Substitutions in a nanobody against a NIPSNAP domain-containing protein

The target is a NIPSNAP domain-containing protein: MLHQLRIYEIFERNKAAFHARFRDHAARIMARHGFKIVAMWETRSATRTEFAYILAWPDAETKAARWASFMADPEWTEIKRVTAIEHGDLVGAIEDRLMVLTDYSPRL

The starting nanobody, numbered sequentially along its chain: QLQLVESGGGLVQAGGSMRLSCAASRNIGDFEVGWHRQAPGKQRELVAKIYLTVIYYADSVKGRFTISRDNTKNTVYLQMNSLKVEDTAVYYCAAWEDSKEKWYWGQGTQVTVSS

Modelled complex:
């Protein structure tokens, strides 16, 4: 069992559009491709607003295959295209970490 | 900065074949890349897309069009066979850089299929 942490810098001017795209489209399409979202958060640091979420994967091969099918999804492709026309870039920096749960951690 | 330049468009008779090329100014092996088209008075539509080993084709082109890539040349191709008049459109090369969530688009190349 692997976990994937993704942290997006989200621009304040586009925060509502980012959440709408994720809430109304990305999460549903990810589920269609076998993604398992553990949880999603918004947080603020001294310098930026962030959206963070954790995915659960059985192994790295499954993670790679599901990400590839999600990225090739024509509905997601169209949503990314339209969103860019309407709002420009929604996110800045992206951090991506592959993690293994410690044996003393509570279950997720 | 990434630049995409399409080539290979032109006039072709129905039933014919044509190969489009999209040259990238740098390595795009990690990008999802594809072809979109826009016919006069219609919305732009995704035609074909490749990301890693996964390929998508629109139903209207399955069995007739083949997307491929040559990473040593930073080039993406669209082989179009058994062309129909309804394939007439401007064809755009597009790349998505997931690590930055950023689109890059070419200028487009005209494909005209005559009956």
């Amino acid at each position: 069992m692997l976990h994937q942490l993704r942290i997006y810098e989200i621009f304040e001017r586009n925060k509502a559009a980012f959440h709408a795209r994720f809430r109304d489209h990305a999460a549903r399409i990810m589920a269609r491709h076998g993604f398992k979202i553990v949880a999603m958060w918004e947080t603020r640091s001294a310098t930026r607003t962030e959206f963070a979420y954790i995915l659960a994967w059985p192994d790295a091969e499954t993670k790679a295959a599901r990400w590839a099918s999600f990225m090739a999804d024509p509905e997601w492709t169209e949503i990314k295209r339209v969103t860019a026309i309407e709002h420009g870039d929604l996110v800045g920096a992206i951090e991506d970490r592959l993690m293994v749960l410690t044996d003393y951690s509570p279950r997720l | 900065q990434l630049q995409l330049v399409e080539s290979g468009g032109g006039l072709v008779q129905a039933g014919g074949s044509m190969r489009l090329s999209c040259a990238a100014s740098r390595n795009i092996g990690d990008f999802e890349v594809g072809w979109h088209r826009q016919a006069p008075g219609k919305q732009r539509e995704l035609v074909a897309k490749i990301y890693l080993t996964v390929i998508y084709y629109a139903d209207s082109v399955k069995g007739r069009f083949t997307i491929s890539r040559d990473n040593t040349k930073n080039t993406v191709y669209l082989q179009m066979n058994s062309l129909k008049v309804e394939d007439t459109a401007v064809y755009y090369c597009a790349a998505w850089e997931d690590s930055k969530e950023k689109w890059y688009w070419g200028q487009g190349t005209q494909v005209t299929v005559s009956s």

All structures and outcomes here are computed predictions, and none has been tested by experiment.

What does S99Q do in the binder's CDR3, where serine only grazes target I94? The design comes out behind in the prediction, so the starting sequence remains the baseline. The glutamine variant cannot be placed reliably. A longer side chain may lack room here, though the sparse contacts do not settle the cause.

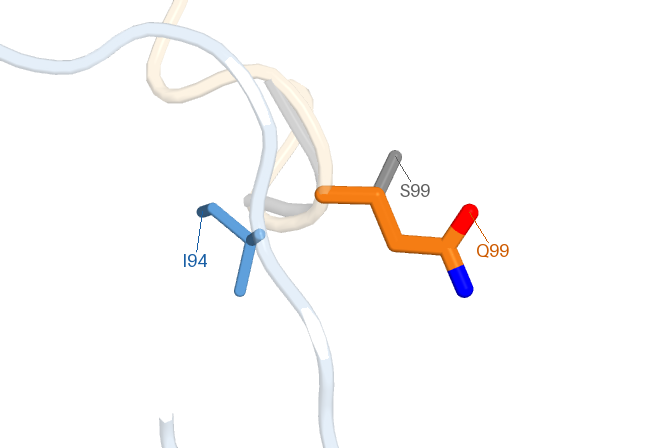
S99Q beside target I94, with the old side chain gray, the new one orange and target residues blue. Only one of the repeated predictions is pictured each time, with dashes for its possible hydrogen bonds; the text follows the consensus of the predictions, so the two can differ.

How does V54H fare in CDR2, where valine rests against target A68 and A72? The substitution is computed to be favorable and joins the baseline. Histidine keeps both contacts and reaches target S69, probably covering more of the helix. Binder E32 trades its contact with target M71 for a hydrogen bond to T77. Binder K49 gains hydrogen bonds to the target backbone at M71 and A72, stops packing against T77 and no longer sits near the like charge of K80. These shifts may also contribute.

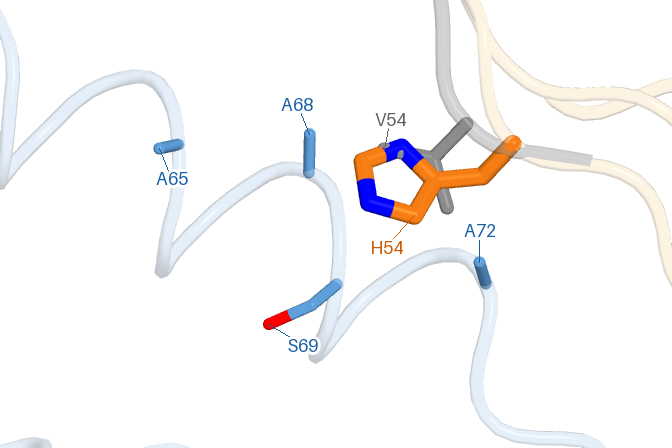
V54H with target A65, A68, S69 and A72.

Binder E32, in CDR1, hydrogen-bonds to target T77 and forms a salt bridge with K80. What follows from E32L? The modelled interaction gets much weaker, and the substitution is dropped. No dependable binding arrangement emerges. One possibility is that this baseline needs the negative charge to offset two lysines, binder K49 and target K80.

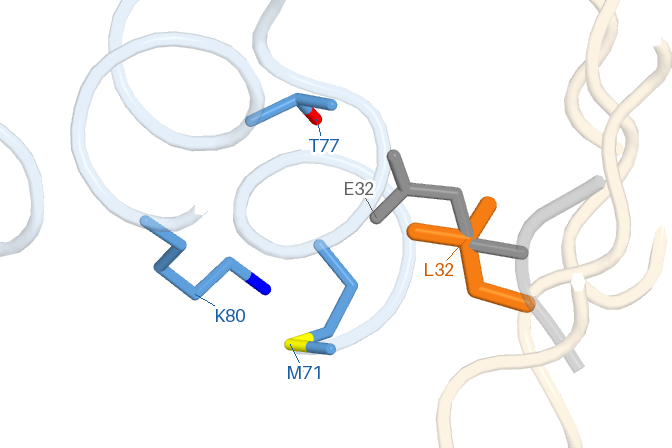
E32L with target M71, T77 and K80.

What happens with D98S in CDR3, where aspartate lies against target M71? This design falls far behind the baseline in the prediction. Its position on the target is uncertain, so no new contacts can be described. Serine may lack the charge or shape that holds this part of the loop in place.

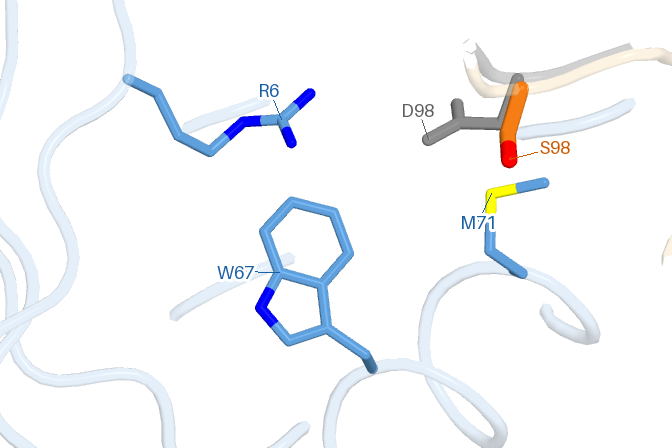
D98S overlaid on the baseline's pose, with target R6, W67 and M71.

Binder K49, in CDR2, touches target A72 and hydrogen-bonds to T77 and the backbone of M71, A72 and D73. What is the effect of K49Q? The modelled interaction gets much stronger, and the baseline now carries H54 and Q49. Glutamine keeps the hydrogen bonds to target T77 and the A72 backbone and packs against T77, while binder K102 regains the starting design's salt bridge to target D89. A neutral amide probably suits this spot because it donates hydrogen bonds without bringing positive charge into the neighborhood of target K80.

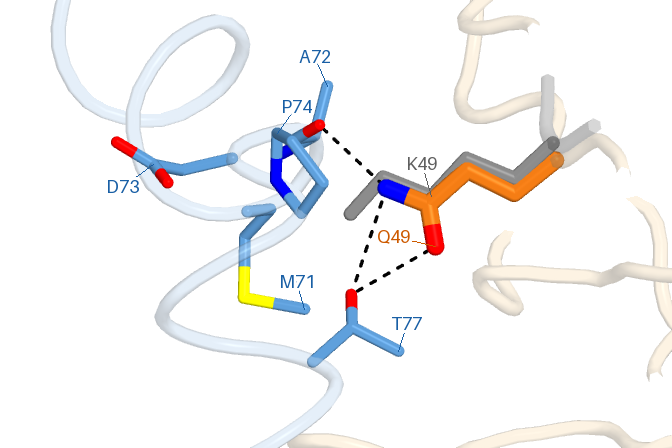
K49Q with target M71, A72, D73, P74 and T77.

In CDR3, binder E101 forms a salt bridge with target R21 and lies against V91 and I94. How does E101R compare? It is computed to be strongly unfavorable, and glutamate stays. The variant finds no reliable placement. Arginine is plausibly too long for this space, and repulsion from target R21 could add to the cost.

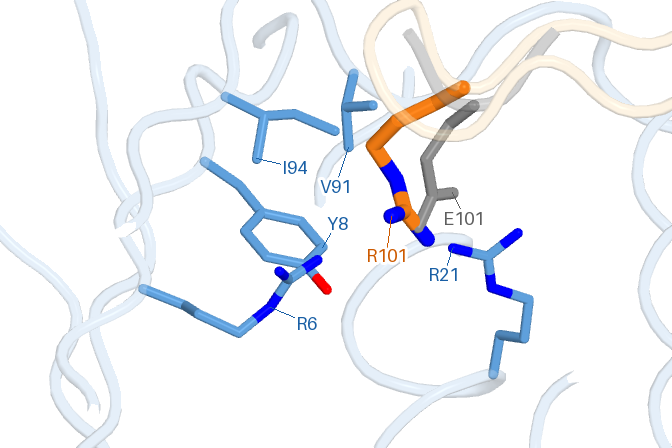
E101R overlaid on the baseline's pose, with target R6, Y8, R21, V91 and I94.

Next along the loop, binder K102 pairs with the opposite charge of target D89. What does K102R bring? The prediction is essentially unchanged, and the baseline keeps lysine. Arginine preserves the salt bridge, packs against target D89 and hydrogen-bonds to the V91 backbone. Either positive side chain seems to serve, and the added contacts bring no evident advantage.

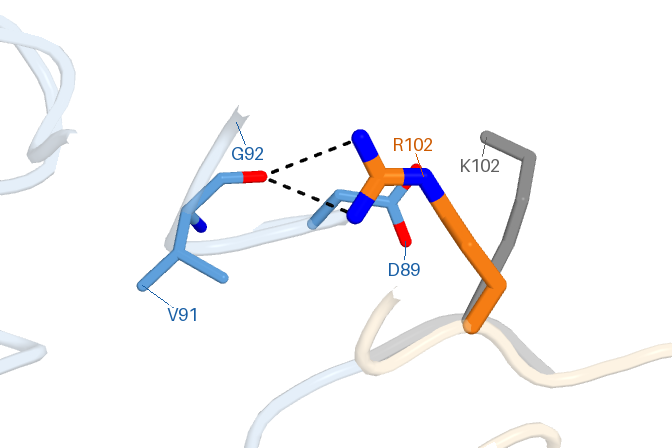
K102R with target D89, V91 and G92.

What about E32R, given that binder E32 now both touches and hydrogen-bonds to target T77 while pairing with K80? The design comes out far behind in the prediction and is set aside. It has no trustworthy bound structure. A long, positive side chain probably crowds this site and repels target K80.

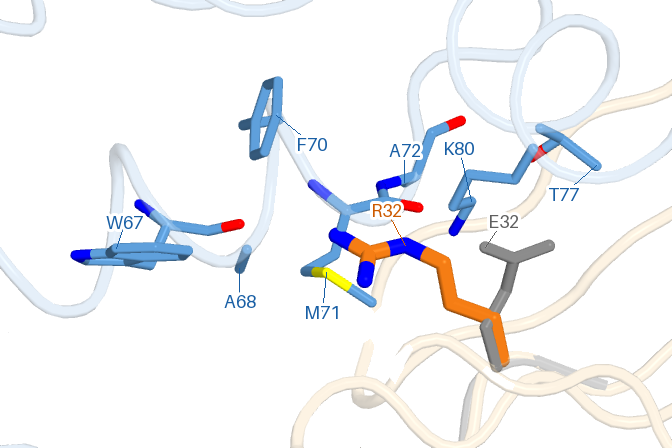
E32R overlaid on the baseline's pose, with target residues including M71, T77 and K80.

How does E101Y fare, putting an aromatic ring where the binder's glutamate meets target R21, V91 and I94? The modelled interaction gets much weaker, leaving the baseline as it is. The complex is too uncertain to assign contacts. Since neutral tyrosine and positive arginine both do poorly, bulk is a likely common cause.

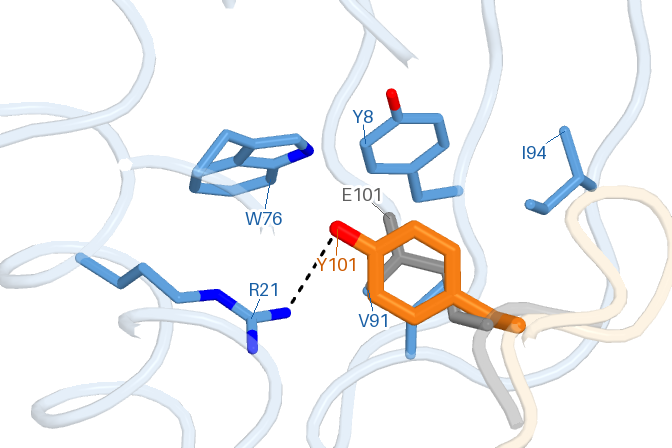
E101Y with target Y8, R21, W76, V91 and I94.

What does K102P do to a binder whose lysine there forms a salt bridge with target D89? The substitution is computed to be highly unfavorable and is not kept. The binder no longer settles convincingly on the target. Proline removes the charge, restricts the backbone and eliminates an amide hydrogen, and any of these could unsettle CDR3.

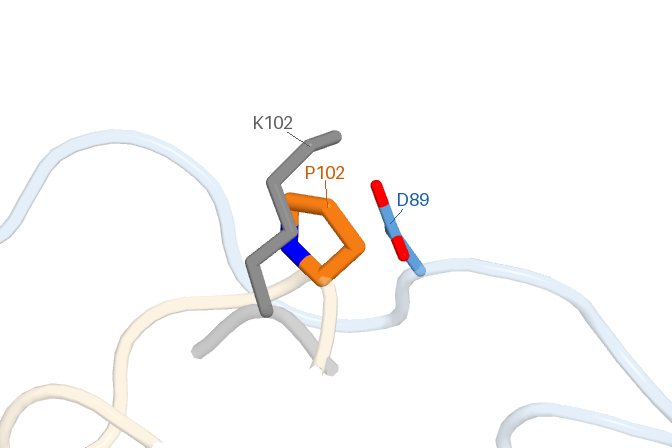
K102P with target D89.

In the current baseline, binder D98 touches target M71 and also forms a salt bridge with R6. What comes of D98W? It lands well behind in the prediction, so aspartate remains. Tryptophan lies against target F70, M71 and W76, and binder Y51 picks up target A72, but the salt bridge is gone. Taken with D98S, this suggests that a compact acid suits the site in a way that extra hydrophobic contact cannot replace.

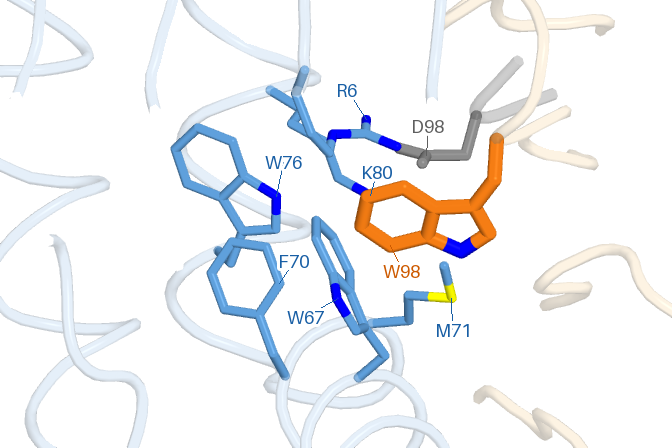
D98W with target R6, W67, F70, M71, W76 and K80.

Binder W96, in CDR3, lies against target K80. How does W96Q affect the complex? The modelled interaction gets far weaker, and tryptophan is retained. Glutamine still touches target K80 and adds a hydrogen bond to it. However, binder E101 shifts its packing from target I94 to K80, binder K102 loses target D89, and binder W103 loses its hydrogen bond to the target backbone. The large ring probably braces the rest of CDR3.

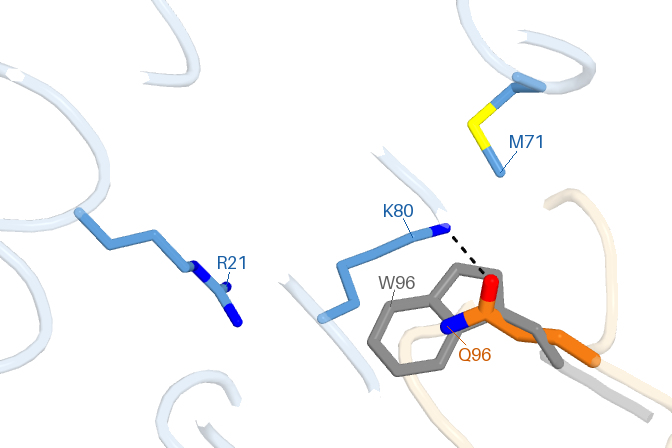
W96Q with target R21, M71 and K80.

What does E32L do on the baseline carrying Q49, where binder E32 packs against and hydrogen-bonds to target T77 and pairs with K80? This time the design comes out ahead in the prediction and becomes the baseline. Leucine simply rests against target T77, with neither polar contact. The two E32L designs differ only at binder position 49, so that residue accounts for the reversal. A reasonable inference is that, with no K49 charge to offset, the acid is dispensable and a modest hydrophobic side chain is easier to bury.

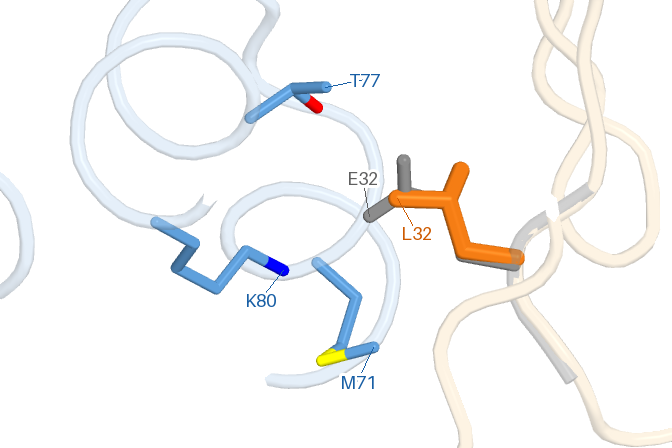
E32L with target M71, T77 and K80.

What happens when E101G removes the binder side chain that pairs with target R21 and touches V91 and I94? The prediction stays about level, and the baseline keeps E101. Glycine only brushes target D89 and I94. The salt bridge therefore appears dispensable, at least in this baseline, which supports crowding as the trouble with arginine and tyrosine.

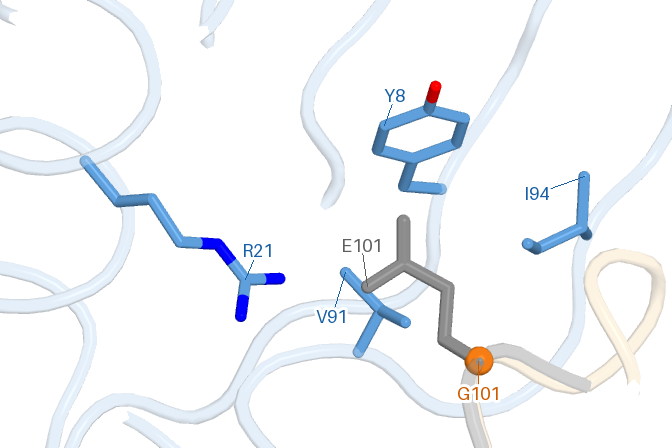
E101G with target Y8, R21, V91 and I94.

Binder G29, in CDR1, makes no consistent contact with the target. What is the result of G29V? It is computed to be roughly neutral and is not carried forward. Valine makes no lasting contact either, so the position probably lies outside the interface.

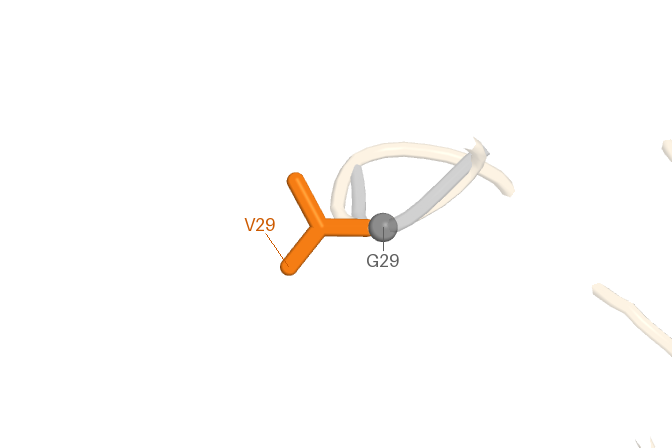
G29V, with no target residue near enough to be drawn.

Binder W103, in CDR3, spreads across target T77, K80 and R81 and hydrogen-bonds to the K80 backbone. How does W103Q compare? The design trails the baseline by a wide margin in the prediction. Glutamine touches only target R81. Binder L46 and Q49 also stop packing against target T77, and the backbone of binder R44 loses a hydrogen bond to target R81. The broad ring seems to seat this helix against the binder's framework as well as its loops.

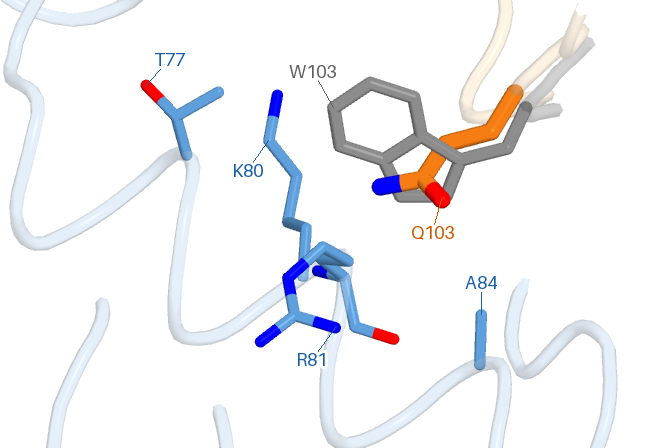
W103Q with target T77, K80, R81 and A84.

What follows from W96R, replacing the binder ring that rests on target K80? This substitution is computed to be very unfavorable, and the baseline stands. No well-defined complex results. As with glutamine, the ring's support is presumably missed, and arginine may also repel the target's lysine.

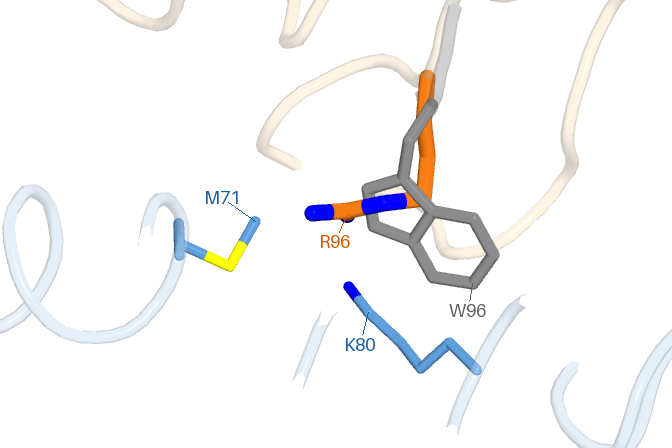
W96R with target M71 and K80.

How does W103Y fare, putting a different aromatic where the binder's tryptophan covers target T77, K80 and R81 and bonds to the K80 backbone? The modelled interaction gets much weaker, so W103 stays. Tyrosine still lies against target K80 and R81, but it stops packing against T77 and hydrogen-bonds to that residue's backbone instead. The bond from binder R44 to target R81 is again lost. Aromatic character alone appears insufficient, and tryptophan's size and the position of its ring NH may both matter.

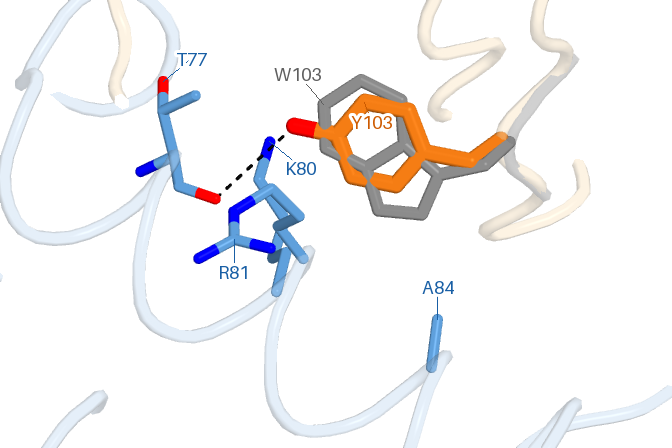
W103Y with target T77, K80, R81 and A84.

The best design overall carries E32L, K49Q and V54H. It comes out far ahead of the starting nanobody in the prediction, with a confidently modelled interface.

Its sequence is: QLQLVESGGGLVQAGGSMRLSCAASRNIGDFLVGWHRQAPGKQRELVAQIYLTHIYYADSVKGRFTISRDNTKNTVYLQMNSLKVEDTAVYYCAAWEDSKEKWYWGQGTQVTVSS

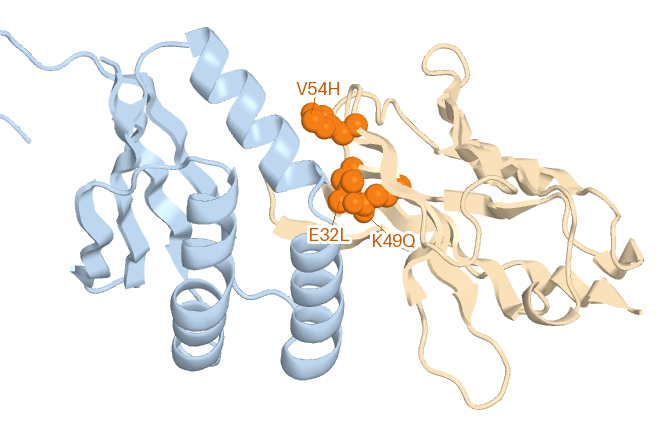
The whole final complex, with the target pale blue, the binder pale orange and the side chains changed by E32L, K49Q and V54H as orange spheres.

Against this target, the predictions favor largely uncharged side chains along the helical surface from target A68 to R81. Binder W96 and W103 carry the packing around target K80, and every replacement tried is costly. Around target T77, the preferred pairing is a neutral hydrogen-bond donor at binder position 49 with leucine at 32, while histidine at 54 extends the contact across target A68, S69 and A72. Binder L46, Y51, Y56 and W105 also line this surface, though their preferences are untested.

Within the binder's CDR3, the predictions favor a compact acid at 98 near target R6, serine over glutamine at 99, glutamate or glycine at 101, and lysine or arginine at 102 facing target D89. They disfavor arginine at binder positions 32 and 96, bulky residues at 101, proline at 102, and leucine at 32 while position 49 is still lysine.